Design review: a minibinder against a Bacillales single-stranded DNA-binding protein

Target sequence: MFNNVTLVGRFTRDPELTYTKDGTAVCNFTLAVQRSFRNMHGDIDADFIPVTVWRKQAENTSLYCHKGALVGVTGRINTRIYENKDQKRVQMVEVNADQVRFLKLNGSSETSRTPVNREEKPLTPVHPSESAAMTKTT

Starting binder, 75 residues: SSPEERRALRKFFREVGRQFRRRYRKMRDRRLKRRLRRLLRRQRRLSRLPEYDAAALGEMNKVMLAINATIAAAQ

The predicted pose of the binder on its target:
Amino acid sequence: MFNNVTLVGRFTRDPELTYTKDGTAVCNFTLAVQRSFRNMHGDIDADFIPVTVWRKQAENTSLYCHKGALVGVTGRINTRIYENKDQKRVQMVEVNADQVRFLKLNGSSETSRTPVNREEKPLTPVHPSESAAMTKTT
Amino acid sequence: SSPEERRALRKFFREVGRQFRRRYRKMRDRRLKRRLRRLLRRQRRLSRLPEYDAAALGEMNKVMLAINATIAAAQ
Repeated sequence: MFNNVTLVGRFTRDPELTYTKDGTAVCNFTLAVQRSFRNMHGDIDADFIPVTVWRKQAENTSLYCHKGALVGVTGRINTRIYENKDQKRVQMVEVNADQVRFLKLNGSSETSRTPVNREEKPLTPVHPSESAAMTKTT
Repeated sequence: SSPEERRALRKFFREVGRQFRRRYRKMRDRRLKRRLRRLLRRQRRLSRLPEYDAAALGEMNKVMLAINATIAAAQ
């Protein structure tokens, strides 16, 4: 079945890189996606679209993107279940990105450094289980 | 938009346009194919704008949504 989304938008905040318990890189972020029409005040509103990207692209997104960065995204719509503060199951719609296109540094004029140590990133696995609302790490 | 942002977005719109045109070539429904051709022309025109302000990006997002919806309707 065809399930494809193509968007262009800006990061609402700096993307944060995290890791699952298995060590898989993941980046969750929200894009501000401009609407095609003006509201009654003459402004163009934005939709705020949650996006998840995995593995190498998650690492690259966190390295090269920051609040306000303009990116193109291709992917598919997924649903995800999590527990809110009231310990109720909530279903969220998100985009699972196949590709995030962002600005790259021209040439290799800067030093190539490991962007992040693993010190903090595996702390909260993004998808450890379906109902791990009680993260026993506290 | 900055020249760097414009270049990056143009690359992205070109790549996505190639993917859409591949689907267009395979489409057999003549009405949907004609609609898709018009949308593809619009997407290309938008990709070549000298600037990508909020209105241009909003219009591009609308056109890309319509393209994907038209492709889905042909299934």

The site is a stretch of the target's beta strands and the loops around them. Target T6, L7, V8 and L70 through T74 form a mostly uncharged middle, with R10 and R101 nearby. Binder helix 1 lies across these strands and reaches target L103, while helix 3 meets T6 through V8 and the segment from V33 to S36. Both helices touch target F2. All structures here are modeled, and every binding effect is a prediction, not a measurement.

Each step mutates the working design, meaning the best binder so far. Mutations carry forward only when the variant replaces it.

1. V16S puts a small polar side chain in helix 1, where the valine rests against target T6. Predicted binding is essentially unchanged, and the working design keeps V16. The serine only grazes target T6 and T74, which suggests that the valine's packing contributes little.

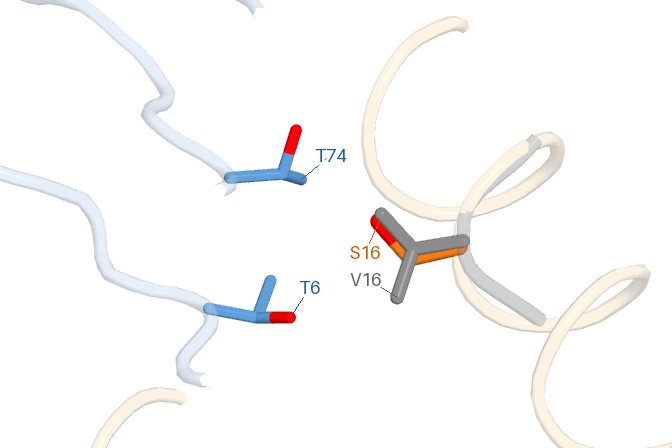
V16S beside target T6 and T74, with the old side chain in gray, the new one in orange and target residues in blue. Each close-up shows one of several predicted models, with close polar atoms joined by dashes; the discussion ignores those that don't recur across predictions.

2. L9S shrinks a helix 1 leucine that contacts target L70, and G58T adds a side chain where helix 3 skims target Q34, R35 and S36. The pair is predicted to impair binding and is dropped. The variant has no reliable bound structure. Lost hydrophobic packing at binder position 9 or crowding at 58 could each be responsible.

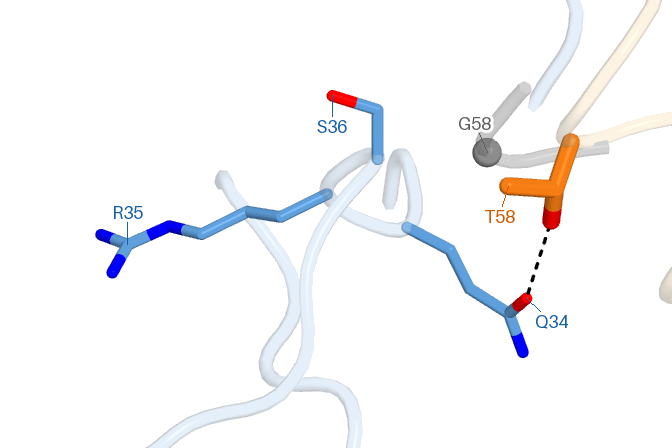
G58T with target Q34, R35 and S36.

3. Q19E places a negative charge on helix 1, replacing a glutamine with no stable target contact. It is predicted to improve binding and enters the working design. The glutamate makes no lasting contact either, so the contacts do not explain the gain. One possibility is that it offsets the many positive charges on its own helix.

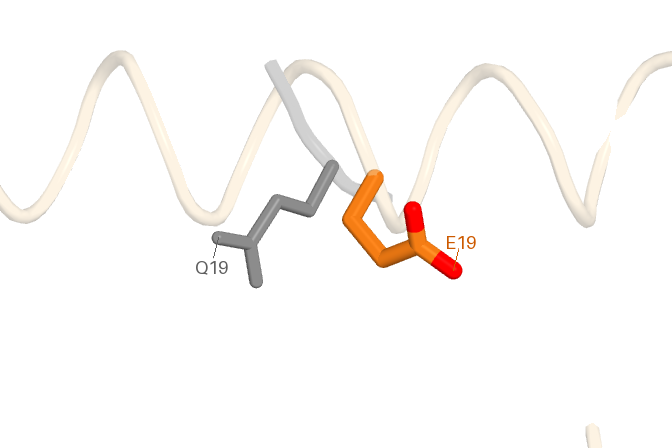
Q19E, with no target residue near enough to draw.

4. E15Y removes a salt bridge from helix 1 to target R101. N61F replaces a helix 3 asparagine that hydrogen bonds to the backbone of target V8 and lies against V8 and V33. Together they are predicted to impair binding severely, and neither is kept. The binder can no longer be placed with confidence. Both mutations trade a specific polar interaction for a bulky ring, and either could account for the loss.

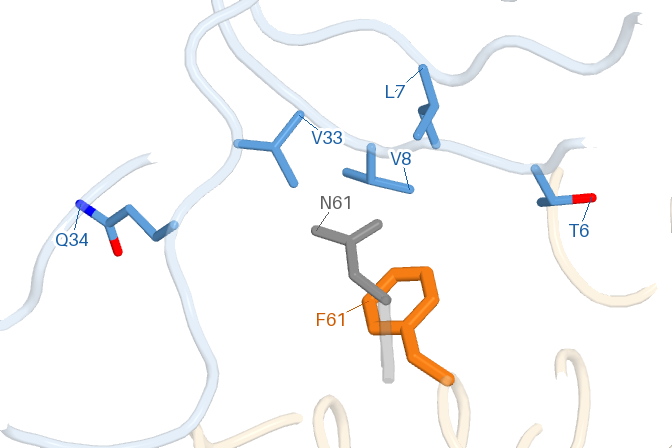
N61F among target T6, L7, V8, V33 and Q34.

5. L9I reshapes the leucine that now covers target V8 and L70, while D53F changes a binder loop residue with no regular target partner. The prediction is impaired binding, so the working design stands. The isoleucine keeps both contacts and F53 gains none. Helix 3, however, loses the contact from A54 to target Q34, along with N61's hydrogen bond to target V8 and its packing against V33. One or both mutations may shift how that helix sits.

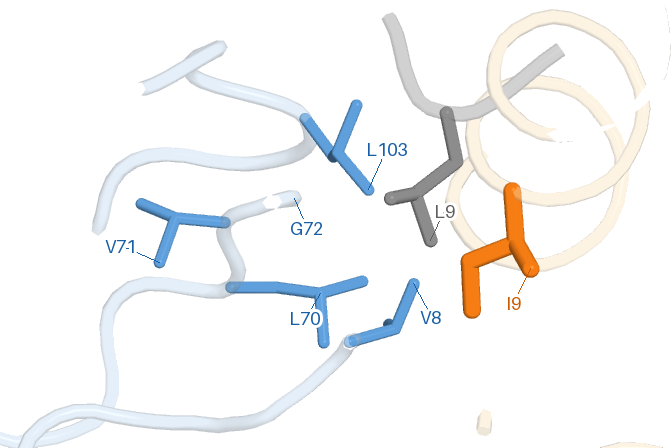
L9I near target V8, L70, V71, G72 and L103.

6. E5H and K11R both alter helix 1, where E5 forms a salt bridge with target R10 and touches L70, and K11 sits near the similarly charged target R101. This variant is predicted to impair binding greatly and is set aside. No dependable pose emerges. A mostly neutral histidine probably cannot replace the salt bridge, and arginine preserves the unfavorable charge pairing.

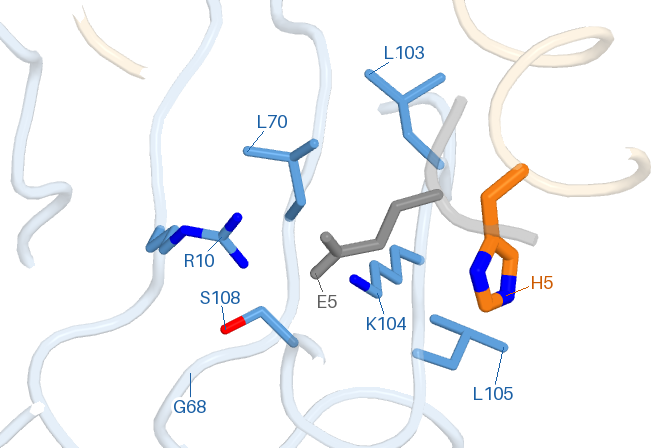
E5H and its target surroundings, including R10, L70 and L103.

7. F20W enlarges a helix 1 ring that only brushes target T6. It comes with R48K in helix 2 and A56M in helix 3, both at positions without steady target contacts. The three are predicted to improve binding, and all carry forward. W20 now packs against target T6 as binder V16 loses that contact, and binder L57 gains target Q34. K48 and M56 remain unengaged. Better coverage of T6 is a plausible cause, although the tryptophan is not tested alone.

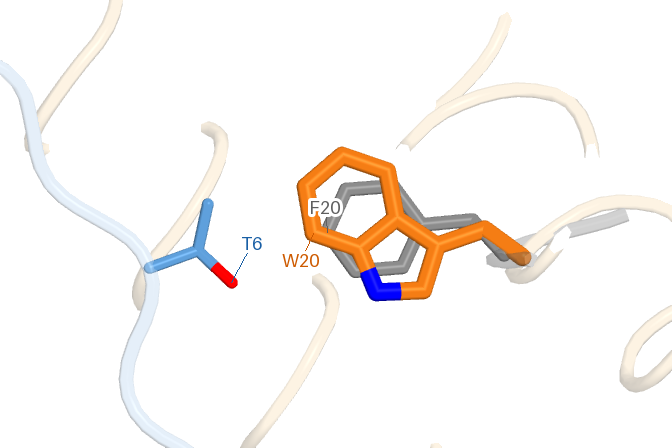
F20W next to target T6.

8. F12Y adds a hydroxyl to the helix 1 ring lying over target T6, G72, V73, T74 and R101. In helix 3, K62A trims a lysine that touches target S36, and M64F replaces a methionine on target T6, L7 and V8. Binding is predicted to stay about level, and the mutations are not adopted. Y12 hydrogen bonds to the backbone of target L7 and V73 but stops packing against T6. A62 hardly reaches S36, and F64 retains the methionine's partners. Gains and losses may cancel, or each change may matter little.

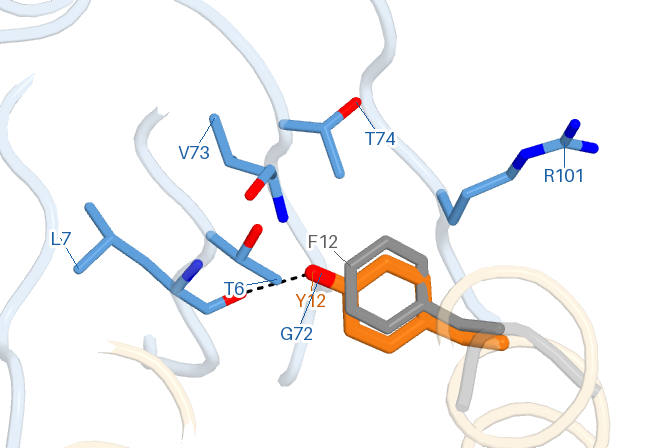
F12Y with target T6, L7, G72, V73, T74 and R101.

9. F12W puts a larger ring on that same patch. G58K and E59A change helix 3 residues that lightly touch target S36, and in the glycine's case Q34 and R35 too. The combination is predicted to impair binding and is discarded. W12 keeps the phenylalanine's contacts, K58 meets target Q34, and A59 has no stable partner. Elsewhere, binder R23 and N68 lose target F2, and L57 loses Q34. Added bulk at 12 or 58 may be nudging the helices out of position.

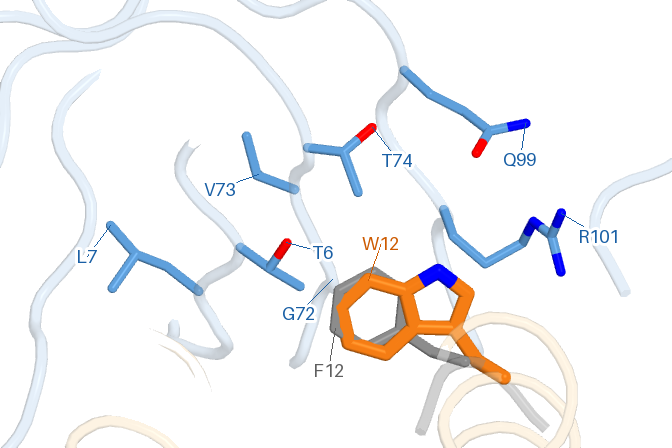
F12W over target residues including T6, G72, V73, T74 and R101.

10. E4M replaces a helix 1 contact with target L103, and A54G removes a helix 3 methyl group resting on target Q34 and I44. E5R reverses the charge of the glutamate that pairs with target R10 and hydrogen bonds to the L70 backbone. A large impairment of binding is predicted, and the working design is unchanged. The bound arrangement is uncertain. Repulsion between binder R5 and target R10 is a likely contributor, though the other mutations may add to it.

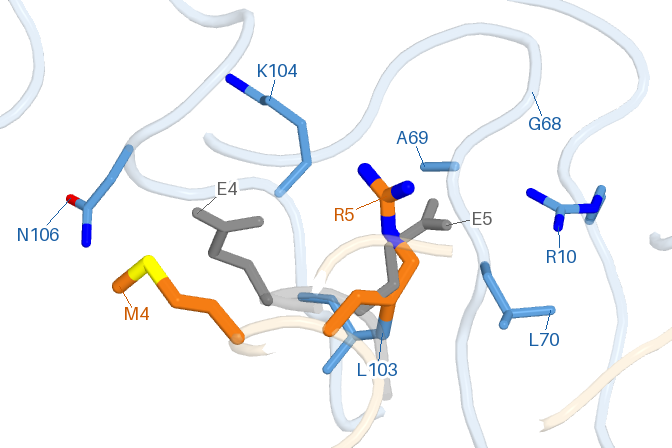
E5R and E4M near target R10, L70, L103 and K104.

11. F12N, made alone, substitutes a small amide for the ring spanning target T6, G72, V73, T74 and R101. It is predicted to impair binding sharply, so F12 stays. Modeling finds no convincing placement for the variant. Because target G72 has no side chain, it probably leaves a shallow hollow that a flat ring covers well and asparagine cannot fill.

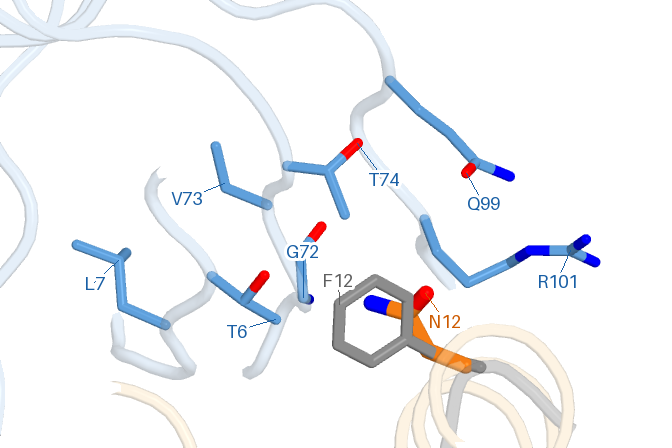
F12N overlaid on the earlier pose, with target T6, G72, V73, T74 and R101.

12. G58A, N68M and I71V all fall in helix 3. G58 skims target Q34 through S36, N68 hydrogen bonds to target T6 while touching F2 and N4, and I71 leans on F2. These mutations are predicted to impair binding strongly and go no further. New contacts cannot be assigned reliably. Methionine cannot reproduce the amide's hydrogen bond, which may matter, but crowding at 58 or shorter reach at 71 could also contribute.

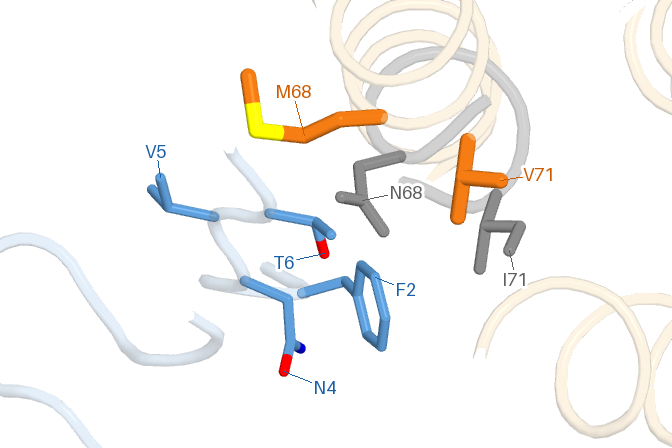
N68M and I71V overlaid on the earlier pose, beside target F2, N4, V5 and T6.

13. K11R again changes the lysine near target R101, and N68Q lengthens the amide bonded to target T6 by one carbon. Predicted binding is heavily impaired, and both are rejected. No trustworthy complex results. The T6 hydrogen bond may need asparagine's exact reach, which would fit step 12. Yet K11R also appears in the large loss at step 6, so it remains a possible cause.

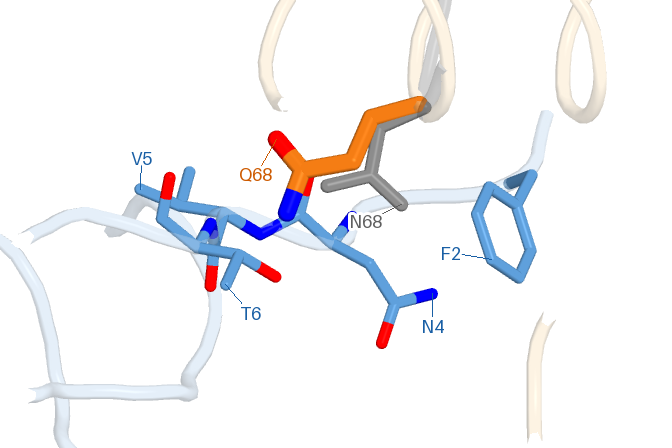
N68Q overlaid on the earlier pose, with target F2, N4, V5 and T6.

14. R23E reverses the charge of a helix 1 residue lying against target F2. L57F enlarges a helix 3 leucine that contacts target V8, Q34 and L70. The two are predicted to impair binding by a wide margin and are left behind. Both new side chains keep the same partners, so the contacts offer no explanation. The ring may fit poorly, or a carboxylate may be unwelcome beside F2.

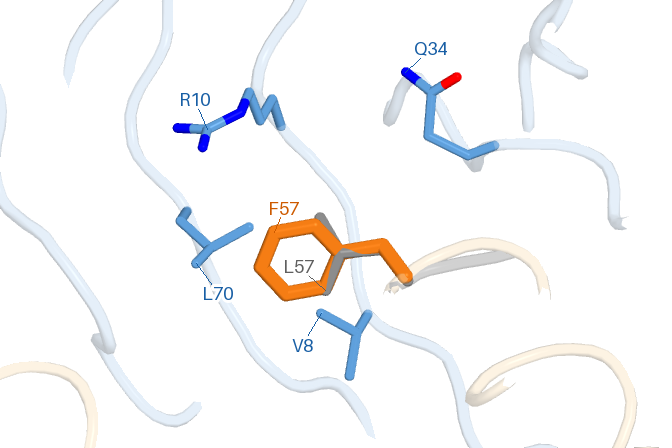
L57F among target V8, R10, Q34 and L70.

15. E4S shortens the residue on target L103, F12I replaces the ring over the target's G72 patch, and A54K lengthens the residue against target Q34 and I44. The set is predicted to impair binding severely, and none of it is retained. Its pose is unresolved. Alongside steps 8, 9 and 11, this hints that binder position 12 needs a flat shape as well as hydrophobicity, although the accompanying mutations prevent a firm conclusion.

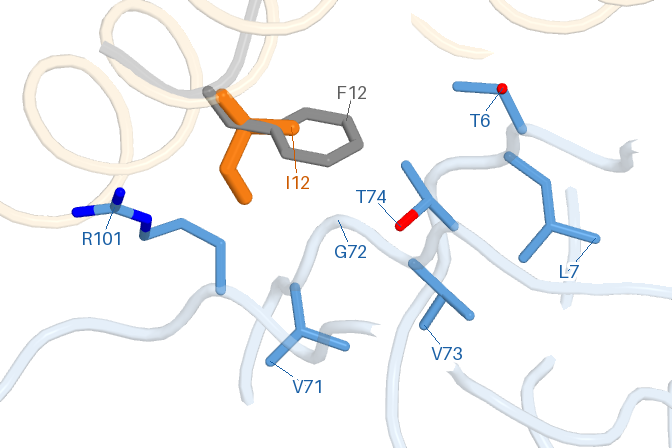
F12I overlaid on the earlier pose, near target T6, G72, V73, T74 and R101.

16. M64Q exchanges the helix 3 methionine on target T6, L7 and V8 for a polar residue of similar length. This single mutation is predicted to impair binding greatly, and M64 remains. The binder finds no well-defined position. Burying an amide here probably costs interactions with water that the target does not repay. That reading fits step 8, where a variant carrying nonpolar F64 holds level.

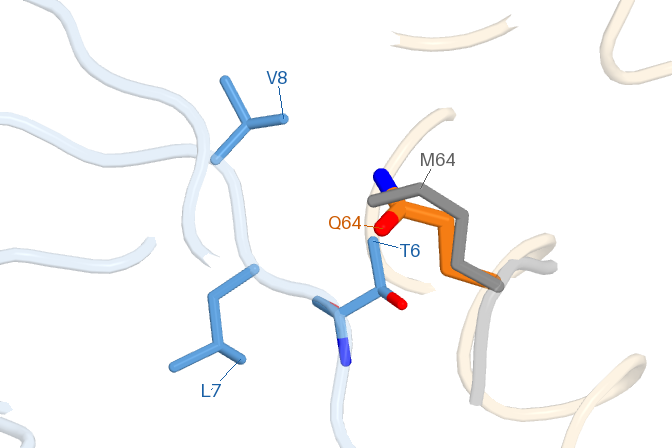
M64Q with target T6, L7 and V8.

17. E15D shortens the acid paired with target R101, and R28K changes a binder loop residue with no consistent target contact. Improved binding is predicted, and both join the working design. D15 preserves the salt bridge, while K28 stays off the interface. The shorter acid might hold the bridge with less loss of flexibility, but the unchanged contacts do not show which mutation helps.

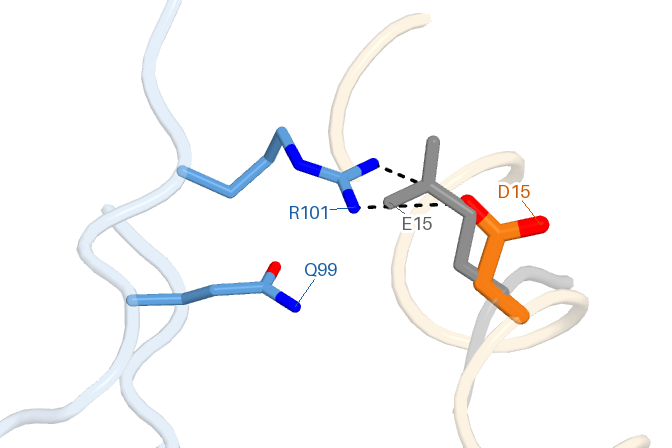
E15D beside target Q99 and R101.

18. E4D, A8V and R23M run along helix 1, where E4 touches target L103, A8 now just grazes R101, and R23 lies on F2. They are predicted to improve binding, and all are kept. Binder V8 packs against target F102 and L103, while D4 and M23 retain their predecessors' partners. The valine's extra nonpolar surface and an uncharged neighbor for target F2 are both plausible benefits, but their effects are not separated.

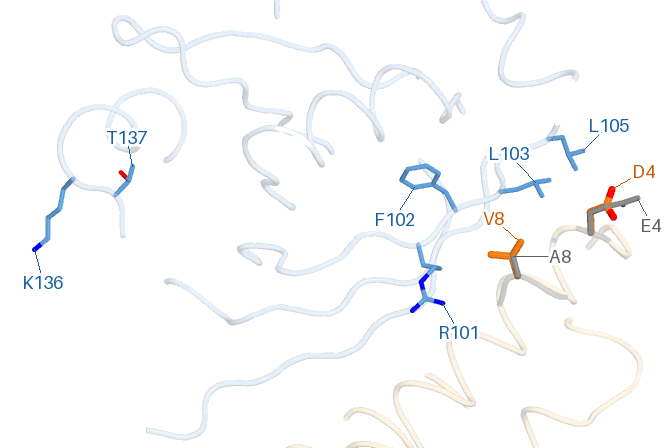
A8V and E4D near target R101, F102, L103 and L105.

The best design overall is the one from step 18, carrying E4D, A8V, E15D, Q19E, F20W, R23M, R28K, R48K and A56M. Its interface is modeled with confidence, and these mutations together are predicted to improve binding greatly over the start.

Final sequence: SSPDERRVLRKFFRDVGREWRRMYRKMKDRRLKRRLRRLLRRQRRLSKLPEYDAAMLGEMNKVMLAINATIAAAQ

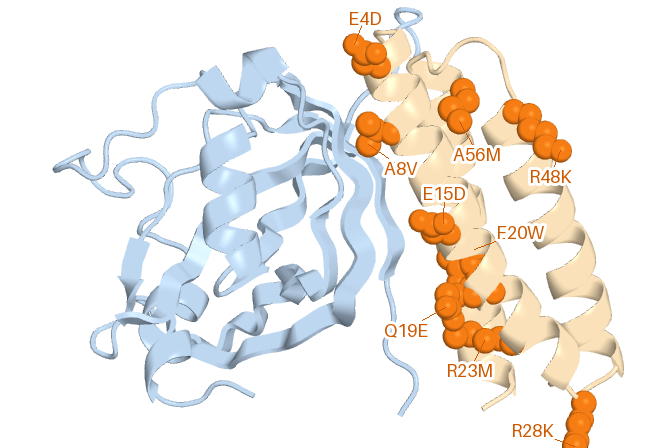
The final complex, with the target in pale blue, the binder in pale orange and side chains that differ from the start as orange spheres.

The predictions favor a binder that covers the target's strands with nonpolar side chains. The clearest evidence is at binder positions 12 and 64, where single polar substitutions are very costly. Position 12 suits phenylalanine, or perhaps tyrosine, over target G72, and position 64 suits methionine, or perhaps phenylalanine, against target T6 through V8. Binder L9, F13 and L57 complete the cover of target V8. Toward the edges, the favored combinations put binder W20 on target T6, binder V8 on F102 and L103, and binder M23 on F2.

Around that center, the favored designs keep acids at binder positions 5 and 15, facing target R10 and R101, and asparagines at 61 and 68, hydrogen bonded to the target's V8 backbone and to T6. Support for these comes from combined mutations and is less direct. Glutamate at binder position 19 is favored on its own, despite having no steady target contact.

The predictions argue against polar amides at 12 and 64 and against giving up those salt bridges and hydrogen bonds. More tentatively, they disfavor arginine at 11 and added bulk at binder A54, L57 and G58, where helix 3 runs close to target Q34.